# Varying an antibody against human LSm5

The target was human LSm5, an Sm-like protein that forms part of a ring associated with U6 snRNA.

Target sequence: AANATTNPSQLLPLELVDKCIGSRIHIVMKSDKEIVGTLLGFDDFVNMVLEDVTEFEITPEGRRITKLDQILLNGNNITMLVPGGEGPEV

The binder was an antibody Fv with a heavy chain (HC) and a light chain (LC).

Starting sequences: VH: QVQLVQSGAEVKKPGSSVKVSCKASGGLFDYLSLHWVRQAPGQGLEYLGYIAIYDDETNYNEKFKGRVTITADKSTSTAYMELSSLRSEDTAVYYCARTYFKYFTNAFRYWGQGTMVTVSS VL: DVVMTQSPLSLPVTLGQPASISCRSSQSLVSSLGNTLLYWFQQRPGQSPRRLIYKASYRSSGVPDRFSGSGSGTDFTLKISRVEAEDVGVYYCMQATQLPFTFGQGTKLEIK

Modelled complex:
């Protein structure tokens, strides 16, 4: 059976997200991407600014890892947020 | 690289106005709030207000309401603070500082260099 | 407005010794989202304020680990475990739970 689809930007309590300010977080995107970074700020729609970002992309050839300095993530593209995460297992 | 660079020192007469600029670098200007804080010589820090760039929302300290106006220009990534009807007690260094959005859990990591405004006859 | 009260206002310290600065607020600094919005800034002579601590106890990037913040609710402390010559300046607490943001009066740290 398929797992239930999550709409995390509408389901994430702002209290949980605010608790993550200044901490590393692991974000699972609706795409094949996962993001680990330090949360700097967010808005009511859980759009987020992150720094010291590592992006993990799942491809048929394996994982692609990209380093990014500072990004804005759109809250609509987030499936799951894991406080303190290091990213996917290798 | 994140920086806040302010306009140069100003000398003003009582009753006039001053407009101080604060140019932000390092990207994501539209998602900032720019705040203004002043410090009279030998005194502590005093908060003036902010503008949230994304929606142009402003909030002013009631102590200065009616005399302070904070604006921004997205095309130049610059915020402005204008203080009108100047008095000698407005002599101070004026600082800008920034936050992301309007949740203030991570405020004021970056400050401008300060702008000295001197009000004298 | 939330009133922020620092003590002491003047703090002479011997080099290498610890220093402690108290900050008290007239209201709880726990935000509606559950975080404590208490900040510590250092202002060295002739410079802009520099953030040392946010969220009451989070050290900003680049701040030496001899600086630490603690406290909750209305009673907060900044500690310097071993004072160095470069620590001379004025230290301010600030609250960001309510607008306008308000600062303590400042604590002038001096080497005696």
């Amino acid at each position: 059976a398929a797992n239930a689809t999550t709409n995390p930007s509408q389901l994430l309590p702002l209290e949980l997200v605010d608790k993550c300010i200044g901490s590393r977080i692991h974000i699972v995107m609706k795409s094949d991407k996962e993001i680990v970074g330090t949360l700097l700020g967010f808005d009511d729609f859980v759009n987020m600014v992150l720094e010291d970002v590592t992006e993990f992309e799942i491809t048929p050839e394996g994982r692609r890892i990209t380093k990014l300095d500072q990004i804005l993530l759109n809250g609509n593209n987030i499936t799951m947020l894991v406080p303190g995460g290091e990213g996917p297992e290798v | 690289q994140v920086q806040l660079v302010q306009s140069g020192a100003e000398v003003k007469k009582p009753g006039s106005s001053v407009k101080v600029s604060c140019k932000a670098s390092g990207g994501l200007f539209d998602y900032l709030s720019l705040h203004w804080v002043r410090q009279a010589p030998g005194q502590g820090l005093e908060y003036l207000g902010y503008i949230a760039i994304y929606d142009d929302e402003t909030n002013y300290n009631e102590k200065f309401k009616g005399r302070v106006t904070i604006t921004a220009d997205k095309s130049t990534s610059t915020a402005y603070m204008e203080l009108s009807s100047l008095r000698s007690e407005d002599t101070a260094v004026y600082y800008c500082a920034r936050t992301y959005f309007k949740y203030f859990t991570n405020a004021f990591r970056y400050w401008g260099q300060g702008t000295m405004v001197t009000v004298s006859s | 407005d939330v009133v922020m009260t620092q003590s002491p206002l003047s703090l002479p310290v011997t080099l290498g010794q610890p220093a402690s600065i108290s900050c008290r607020s007239s209201q709880s600094l726990v935000s509606s989202l559950g975080n404590t919005l208490l900040y510590w800034f250092q202002q060295r002579p002739g410079q802009s304020p520099r953030r040392l601590i946010y969220k009451a106890s989070y050290r900003s990037s680049g701040v030496p680990d001899r600086f630490s913040g603690s406290g909750s609710g209305t009673d907060f402390t900044l500690k310097i475990s071993r004072v160095e010559a470069e620590d001379v300046g004025v230290y301010y607490c600030m609250q960001a739970t309510q607008l306008p943001f308000t600062f303590g009066q400042g604590t002038k740290l001096e080497i005696k």

The site combined a helix bearing L14, E15, D18 and K19, the adjoining I21 and G22, and a strand surface that included L40, F42, V49, Q70 and L72. Acidic D43, D44 and E51 added negative charge. Antibody residues always carry HC or LC here, target residues carry no prefix, and numbering is sequential along each chain.

All structures and outcomes were predicted by a model, and none was checked in the laboratory. Each mutant was compared with the best design up to that point, called the reference.

## 1. HC Y54→R

In CDR-H2, HC Y54 had no stable contact with the target. Changing it to arginine was predicted to be helpful, and this mutant became the reference. HC R54 formed a salt bridge with D43, so the gain probably came from a long, positively charged side chain reaching a carboxylate that tyrosine had not engaged.

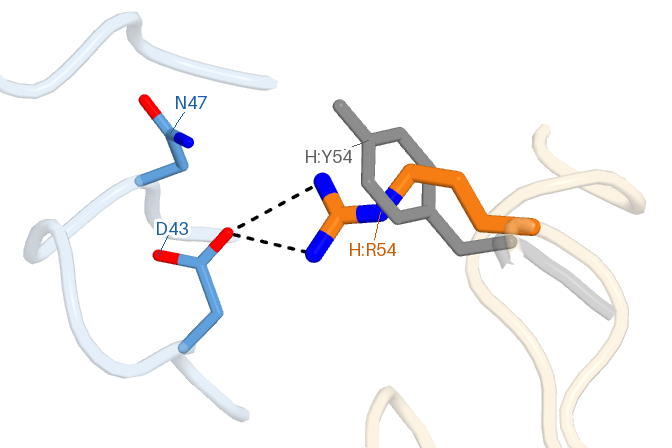
HC Y54→R near D43 and N47, with the old side chain gray, the new one orange and target residues blue. These views use one predicted model apiece and draw its polar contacts as dashes; some don't hold up in repeat predictions, and the text doesn't count them.

## 2. LC K55→V

LC K55, in CDR-L2, donated hydrogen bonds to the backbone of K19 and I21. With valine there, the antibody was far less likely to bind, by the model, and lysine stayed. The mutant could not be placed reliably on the target. Presumably the backbone bonds mattered, since a short hydrocarbon side chain has no way to make them.

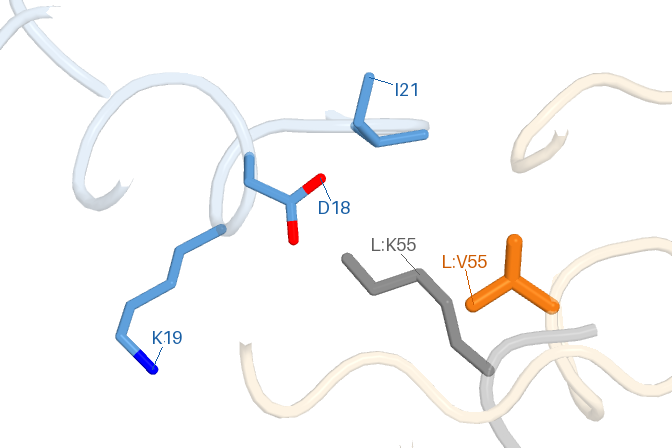
LC K55→V beside target residues D18, K19 and I21.

## 3. HC Y103→P

In CDR-H3, HC Y103 lay against F42, D43 and D44 and hydrogen-bonded to D44. Proline was predicted to be damaging and was not kept. It touched only F42, and HC T105 stopped packing against D18, although HC Y100 and HC F101 gained contacts. Losing the broad aromatic surface was the likely cost, and proline may also have constrained the loop.

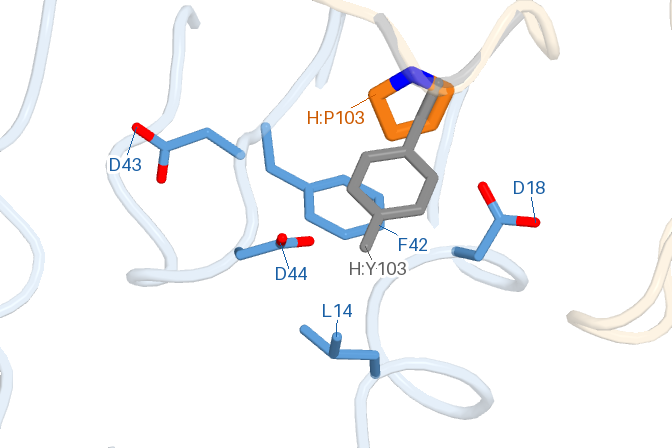
HC Y103→P with target residues including F42, D43 and D44.

## 4. HC Y100→V

Another CDR-H3 tyrosine, HC Y100, rested on L40 and V49 and hydrogen-bonded to Q70. The change to valine was predicted to be very harmful, leaving the reference in place. No trustworthy arrangement of the complex emerged. Valine is hydrophobic too, but it was probably too short to cover the patch beneath the ring.

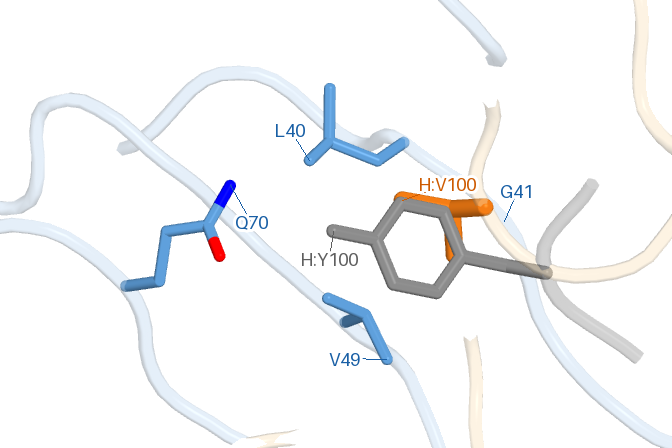
HC Y100→V near target residues L40, G41, V49 and Q70.

## 5. LC N35→Y

LC N35, in CDR-L1, sat against D18 and hydrogen-bonded to its side chain and backbone. Tyrosine made binding much less likely, by the model, and was dropped. The modelled complex was too uncertain for its contacts to be read, but a bulky ring plausibly lacked room so close to the helix.

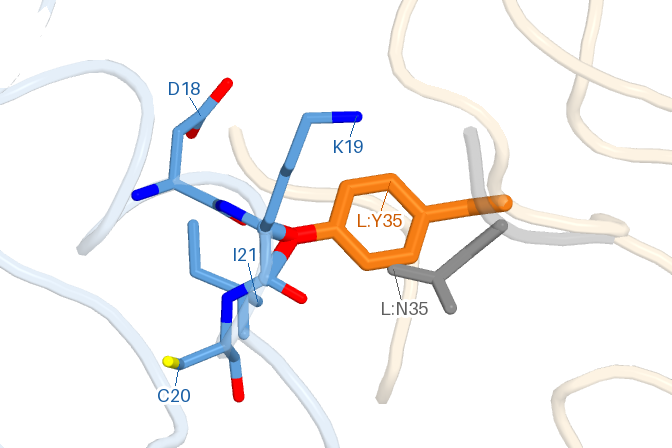
LC N35→Y near target residues D18 to I21, with the old binder overlaid on the new pose.

## 6. HC R54→K

This change put lysine in place of the CDR-H2 arginine that paired with D43. It was predicted to be probably harmful, so arginine remained. Lysine made no lasting target contact, while HC Y100 picked up packing with Q70. Positive charge alone seemed insufficient, perhaps because the salt bridge needed arginine's reach and broad guanidinium group.

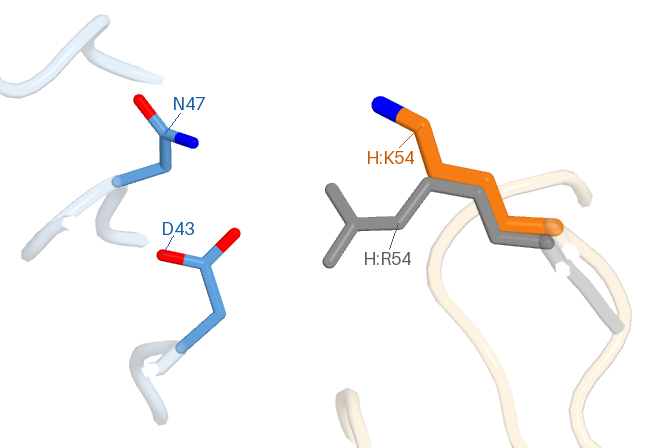
HC R54→K alongside target residues D43 and N47.

## 7. LC N35→T

Here threonine replaced the CDR-L1 asparagine that bonded to the side chain and backbone of D18. The change was predicted to be advantageous and entered the reference. LC T35 gave up the backbone bond but kept the side-chain bond and packed against both D18 and K19. Nearby, LC L33 gained contact with F42. A compact polar residue may have let this version of the loop settle more snugly.

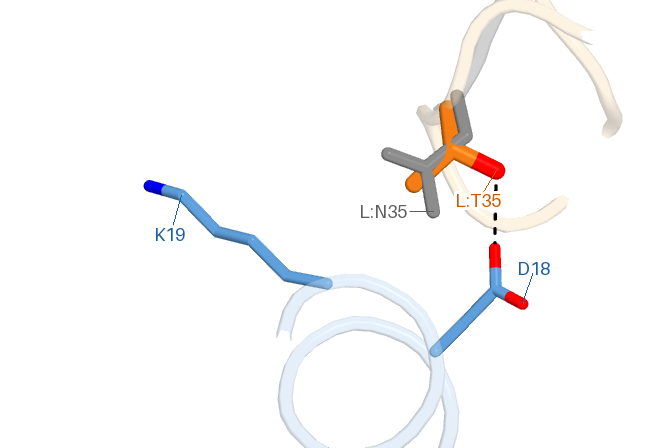
LC N35→T next to target residues D18 and K19.

## 8. HC T105→G

From CDR-H3, HC T105 also hydrogen-bonded to D18, while touching D18 and I21. By the model, the glycine mutant was less likely to bind, and threonine was retained. Glycine only grazed I21. HC Y103 traded its bond to D44 for one to D18, and HC Y100 lost its bond to Q70. The threonine side chain apparently both held D18 and helped position the loop.

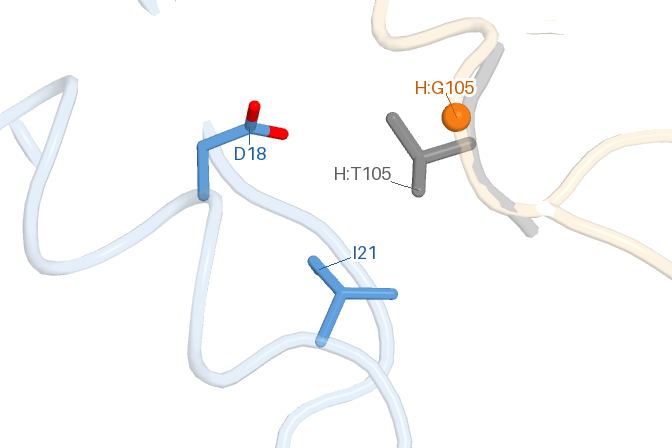
HC T105→G with target residues D18 and I21.

## 9. LC Y58→D

LC Y58, in CDR-L2, lightly brushed K19, I21, G22 and S23. Aspartate was predicted to be slightly helpful and was carried forward. It had no persistent contact with the target, and the bond from HC Y100 to Q70 disappeared. The contacts did not explain this small gain.

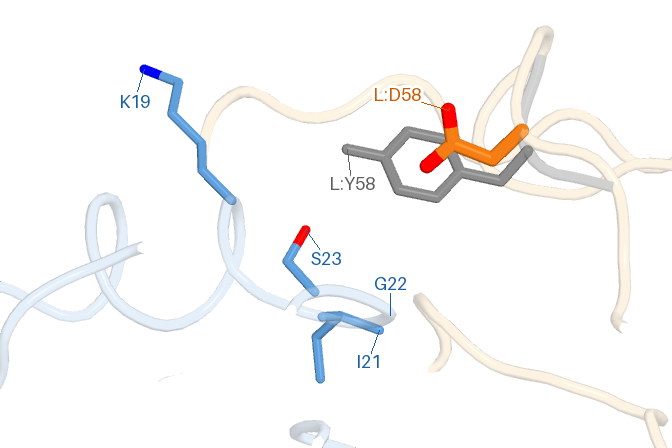
LC Y58→D near target residues K19, I21, G22 and S23.

## 10. HC N106→W

HC N106, in CDR-H3, leaned on I21 and hydrogen-bonded to the backbone of L40. Tryptophan was predicted to be harmful, and the reference stood. The ring covered I21, G22 and L40, and hydrogen bonds appeared from HC Y100 to Q70 and from framework residue LC Y54 to the G22 backbone. However, the L40 bond was lost, as was the salt bridge between HC R109 and E51. Those polar losses probably outweighed the gains.

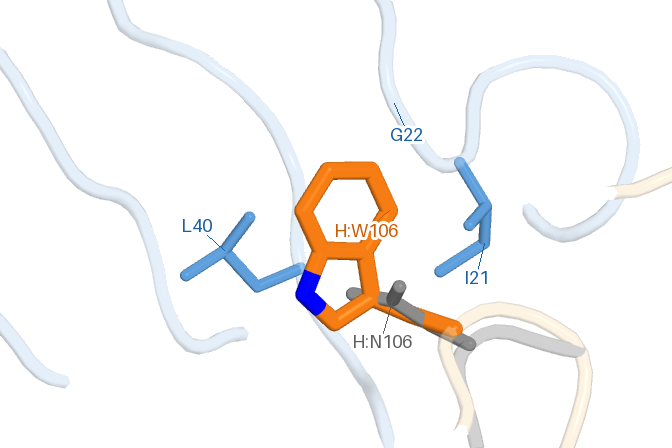
HC N106→W beside target residues I21, G22 and L40.

## 11. LC T36→R

In CDR-L1, LC T36 did not consistently touch the target. Arginine left the antibody less likely to bind, by the model, and was set aside. It made no stable contact either, and HC Y100 regained its bond to Q70, so the contacts offered no explanation. An indirect effect on loop shape was one possibility.

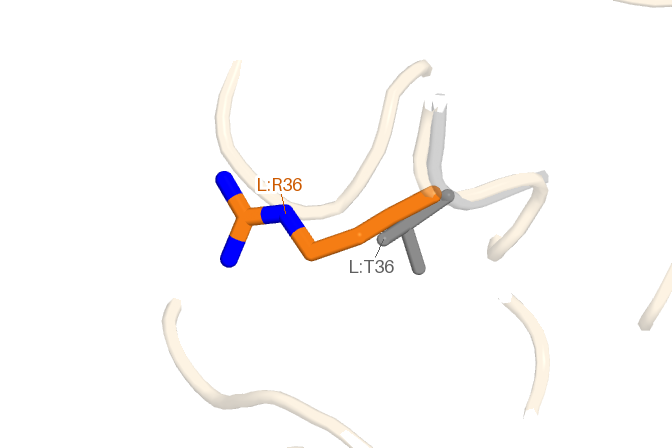
LC T36→R, with no target residue near enough to be drawn.

## 12. LC L33→Y

LC L33, also in CDR-L1, nestled against L14, E15, D18 and F42. Tyrosine was predicted to be damaging, so leucine stayed. The ring kept the helix contacts but lost F42, while HC Y103 left D43 and D44 and engaged D18. The larger residue seemingly fitted this corner less well and disturbed the neighbouring heavy-chain loop.

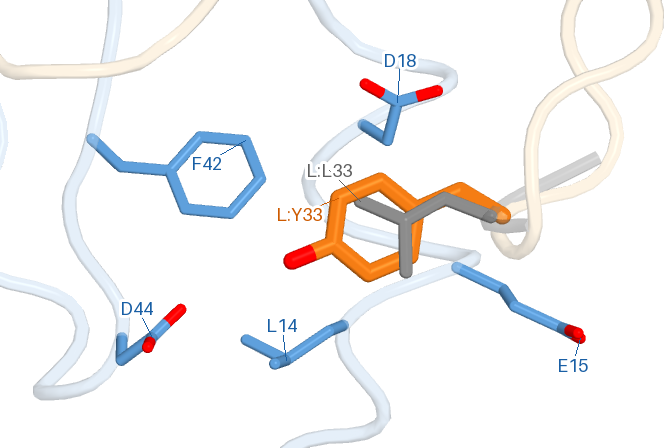
LC L33→Y among target residues L14, E15, D18, F42 and D44.

## 13. LC T35→N

This change restored asparagine where LC T35 bonded to D18 and packed against D18 and K19. It was predicted to be harmless, with no clear gain, and the reference kept threonine. Asparagine again bonded to the side chain and backbone of D18. HC Y100 recovered its Q70 bond, while LC K55 lost its bond to K19. These exchanges may have balanced out, and threonine's earlier advantage may have depended on context, since LC D58 was now present.

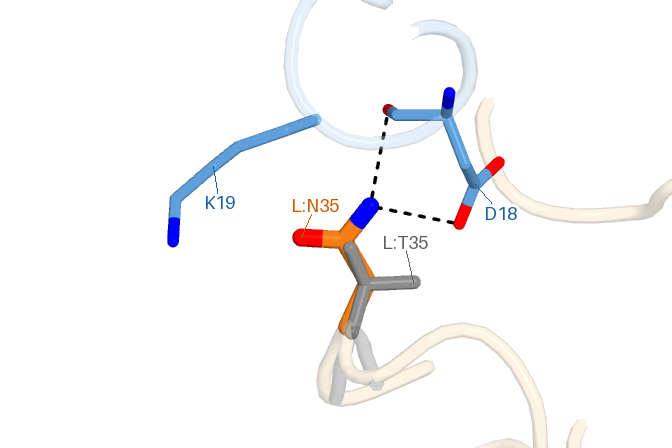
LC T35→N beside target residues D18 and K19.

## 14. HC R54→H

Histidine took the place of the CDR-H2 arginine that formed the salt bridge with D43. Binding became slightly less likely, by the model, and arginine was kept. Histidine did not engage the target steadily, although HC Y100 added contact with G41. Being shorter and mostly neutral, it was presumably a poor partner for the carboxylate.

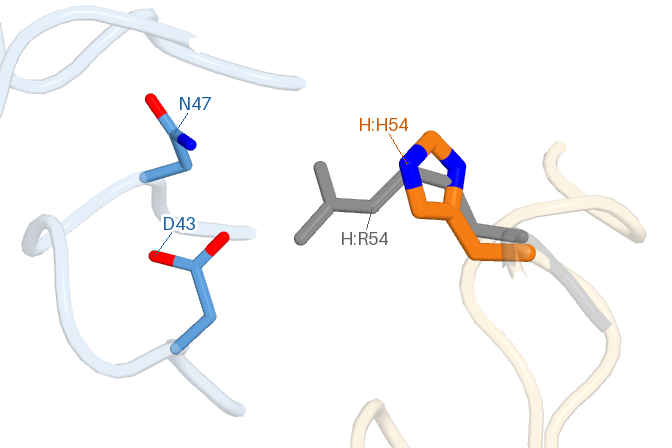
HC R54→H near target residues D43 and N47.

## 15. HC Y103→F

This change removed the hydroxyl from HC Y103, which lay along F42, D43 and D44 and bonded to D44. Phenylalanine was predicted to be tolerated, faring about the same, and the reference was unchanged. The packing survived without the hydrogen bond. Together with the proline mutant, this suggested that the ring mattered more than the hydroxyl.

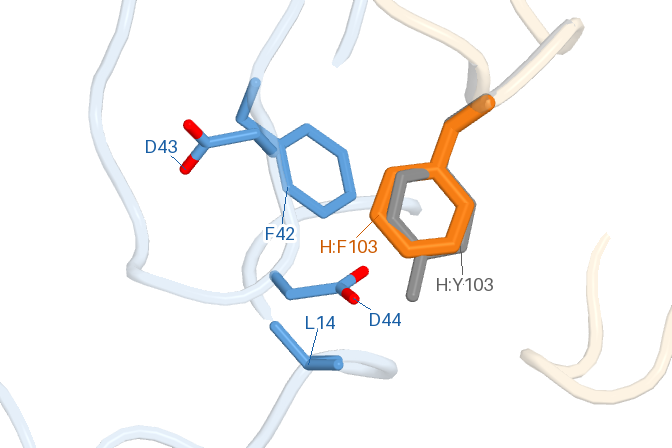
HC Y103→F with target residues L14, F42, D43 and D44.

## The overall best and what the predictions favored

The best design was mutant 9, which carried HC Y54→R, LC N35→T and LC Y58→D. By the model, it was far more likely to bind than the starting antibody, and its interface was predicted with confidence.

Final sequences: VH: QVQLVQSGAEVKKPGSSVKVSCKASGGLFDYLSLHWVRQAPGQGLEYLGYIAIRDDETNYNEKFKGRVTITADKSTSTAYMELSSLRSEDTAVYYCARTYFKYFTNAFRYWGQGTMVTVSS VL: DVVMTQSPLSLPVTLGQPASISCRSSQSLVSSLGTTLLYWFQQRPGQSPRRLIYKASDRSSGVPDRFSGSGSGTDFTLKISRVEAEDVGVYYCMQATQLPFTFGQGTKLEIK

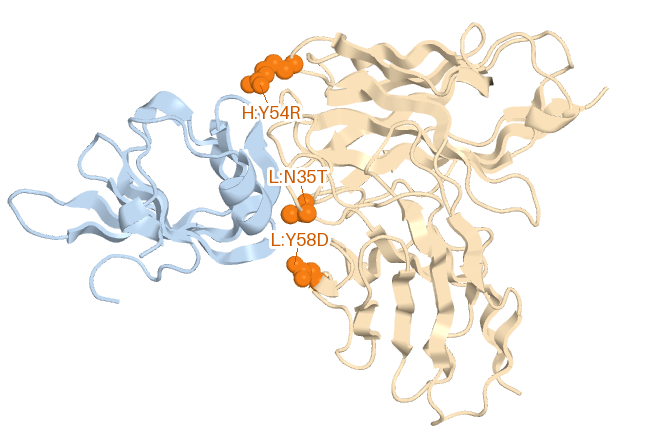
The whole final complex, with the target pale blue, the antibody pale orange and side chains that differ from the start as orange spheres.

On the strand surface, the predictions favored aromatic CDR-H3 residues: HC Y100 over L40 and V49, and tyrosine or phenylalanine at HC 103 along F42 to D44. HC L28, HC Y31 and HC F101 also packed on this surface, and HC R109 paired with E51, but these were never varied. Opposite D43, arginine was preferred at HC 54, while histidine was slightly poorer and lysine probably poorer.

Around the helix and I21, the predictions favored closely fitting side chains, most of them polar. D18 was met by HC T105 and a small hydrogen-bonding residue, threonine or asparagine, at LC 35. LC K55 and HC N106 bonded to exposed target backbone, and LC L33 spanned the helix and F42. Aspartate at LC 58 offered a slight, unexplained edge.

The predictions argued against bulky aromatics at LC 33, LC 35 and HC 106, arginine at LC 36, proline at HC 103, and cutting back HC Y100, HC T105 or LC K55.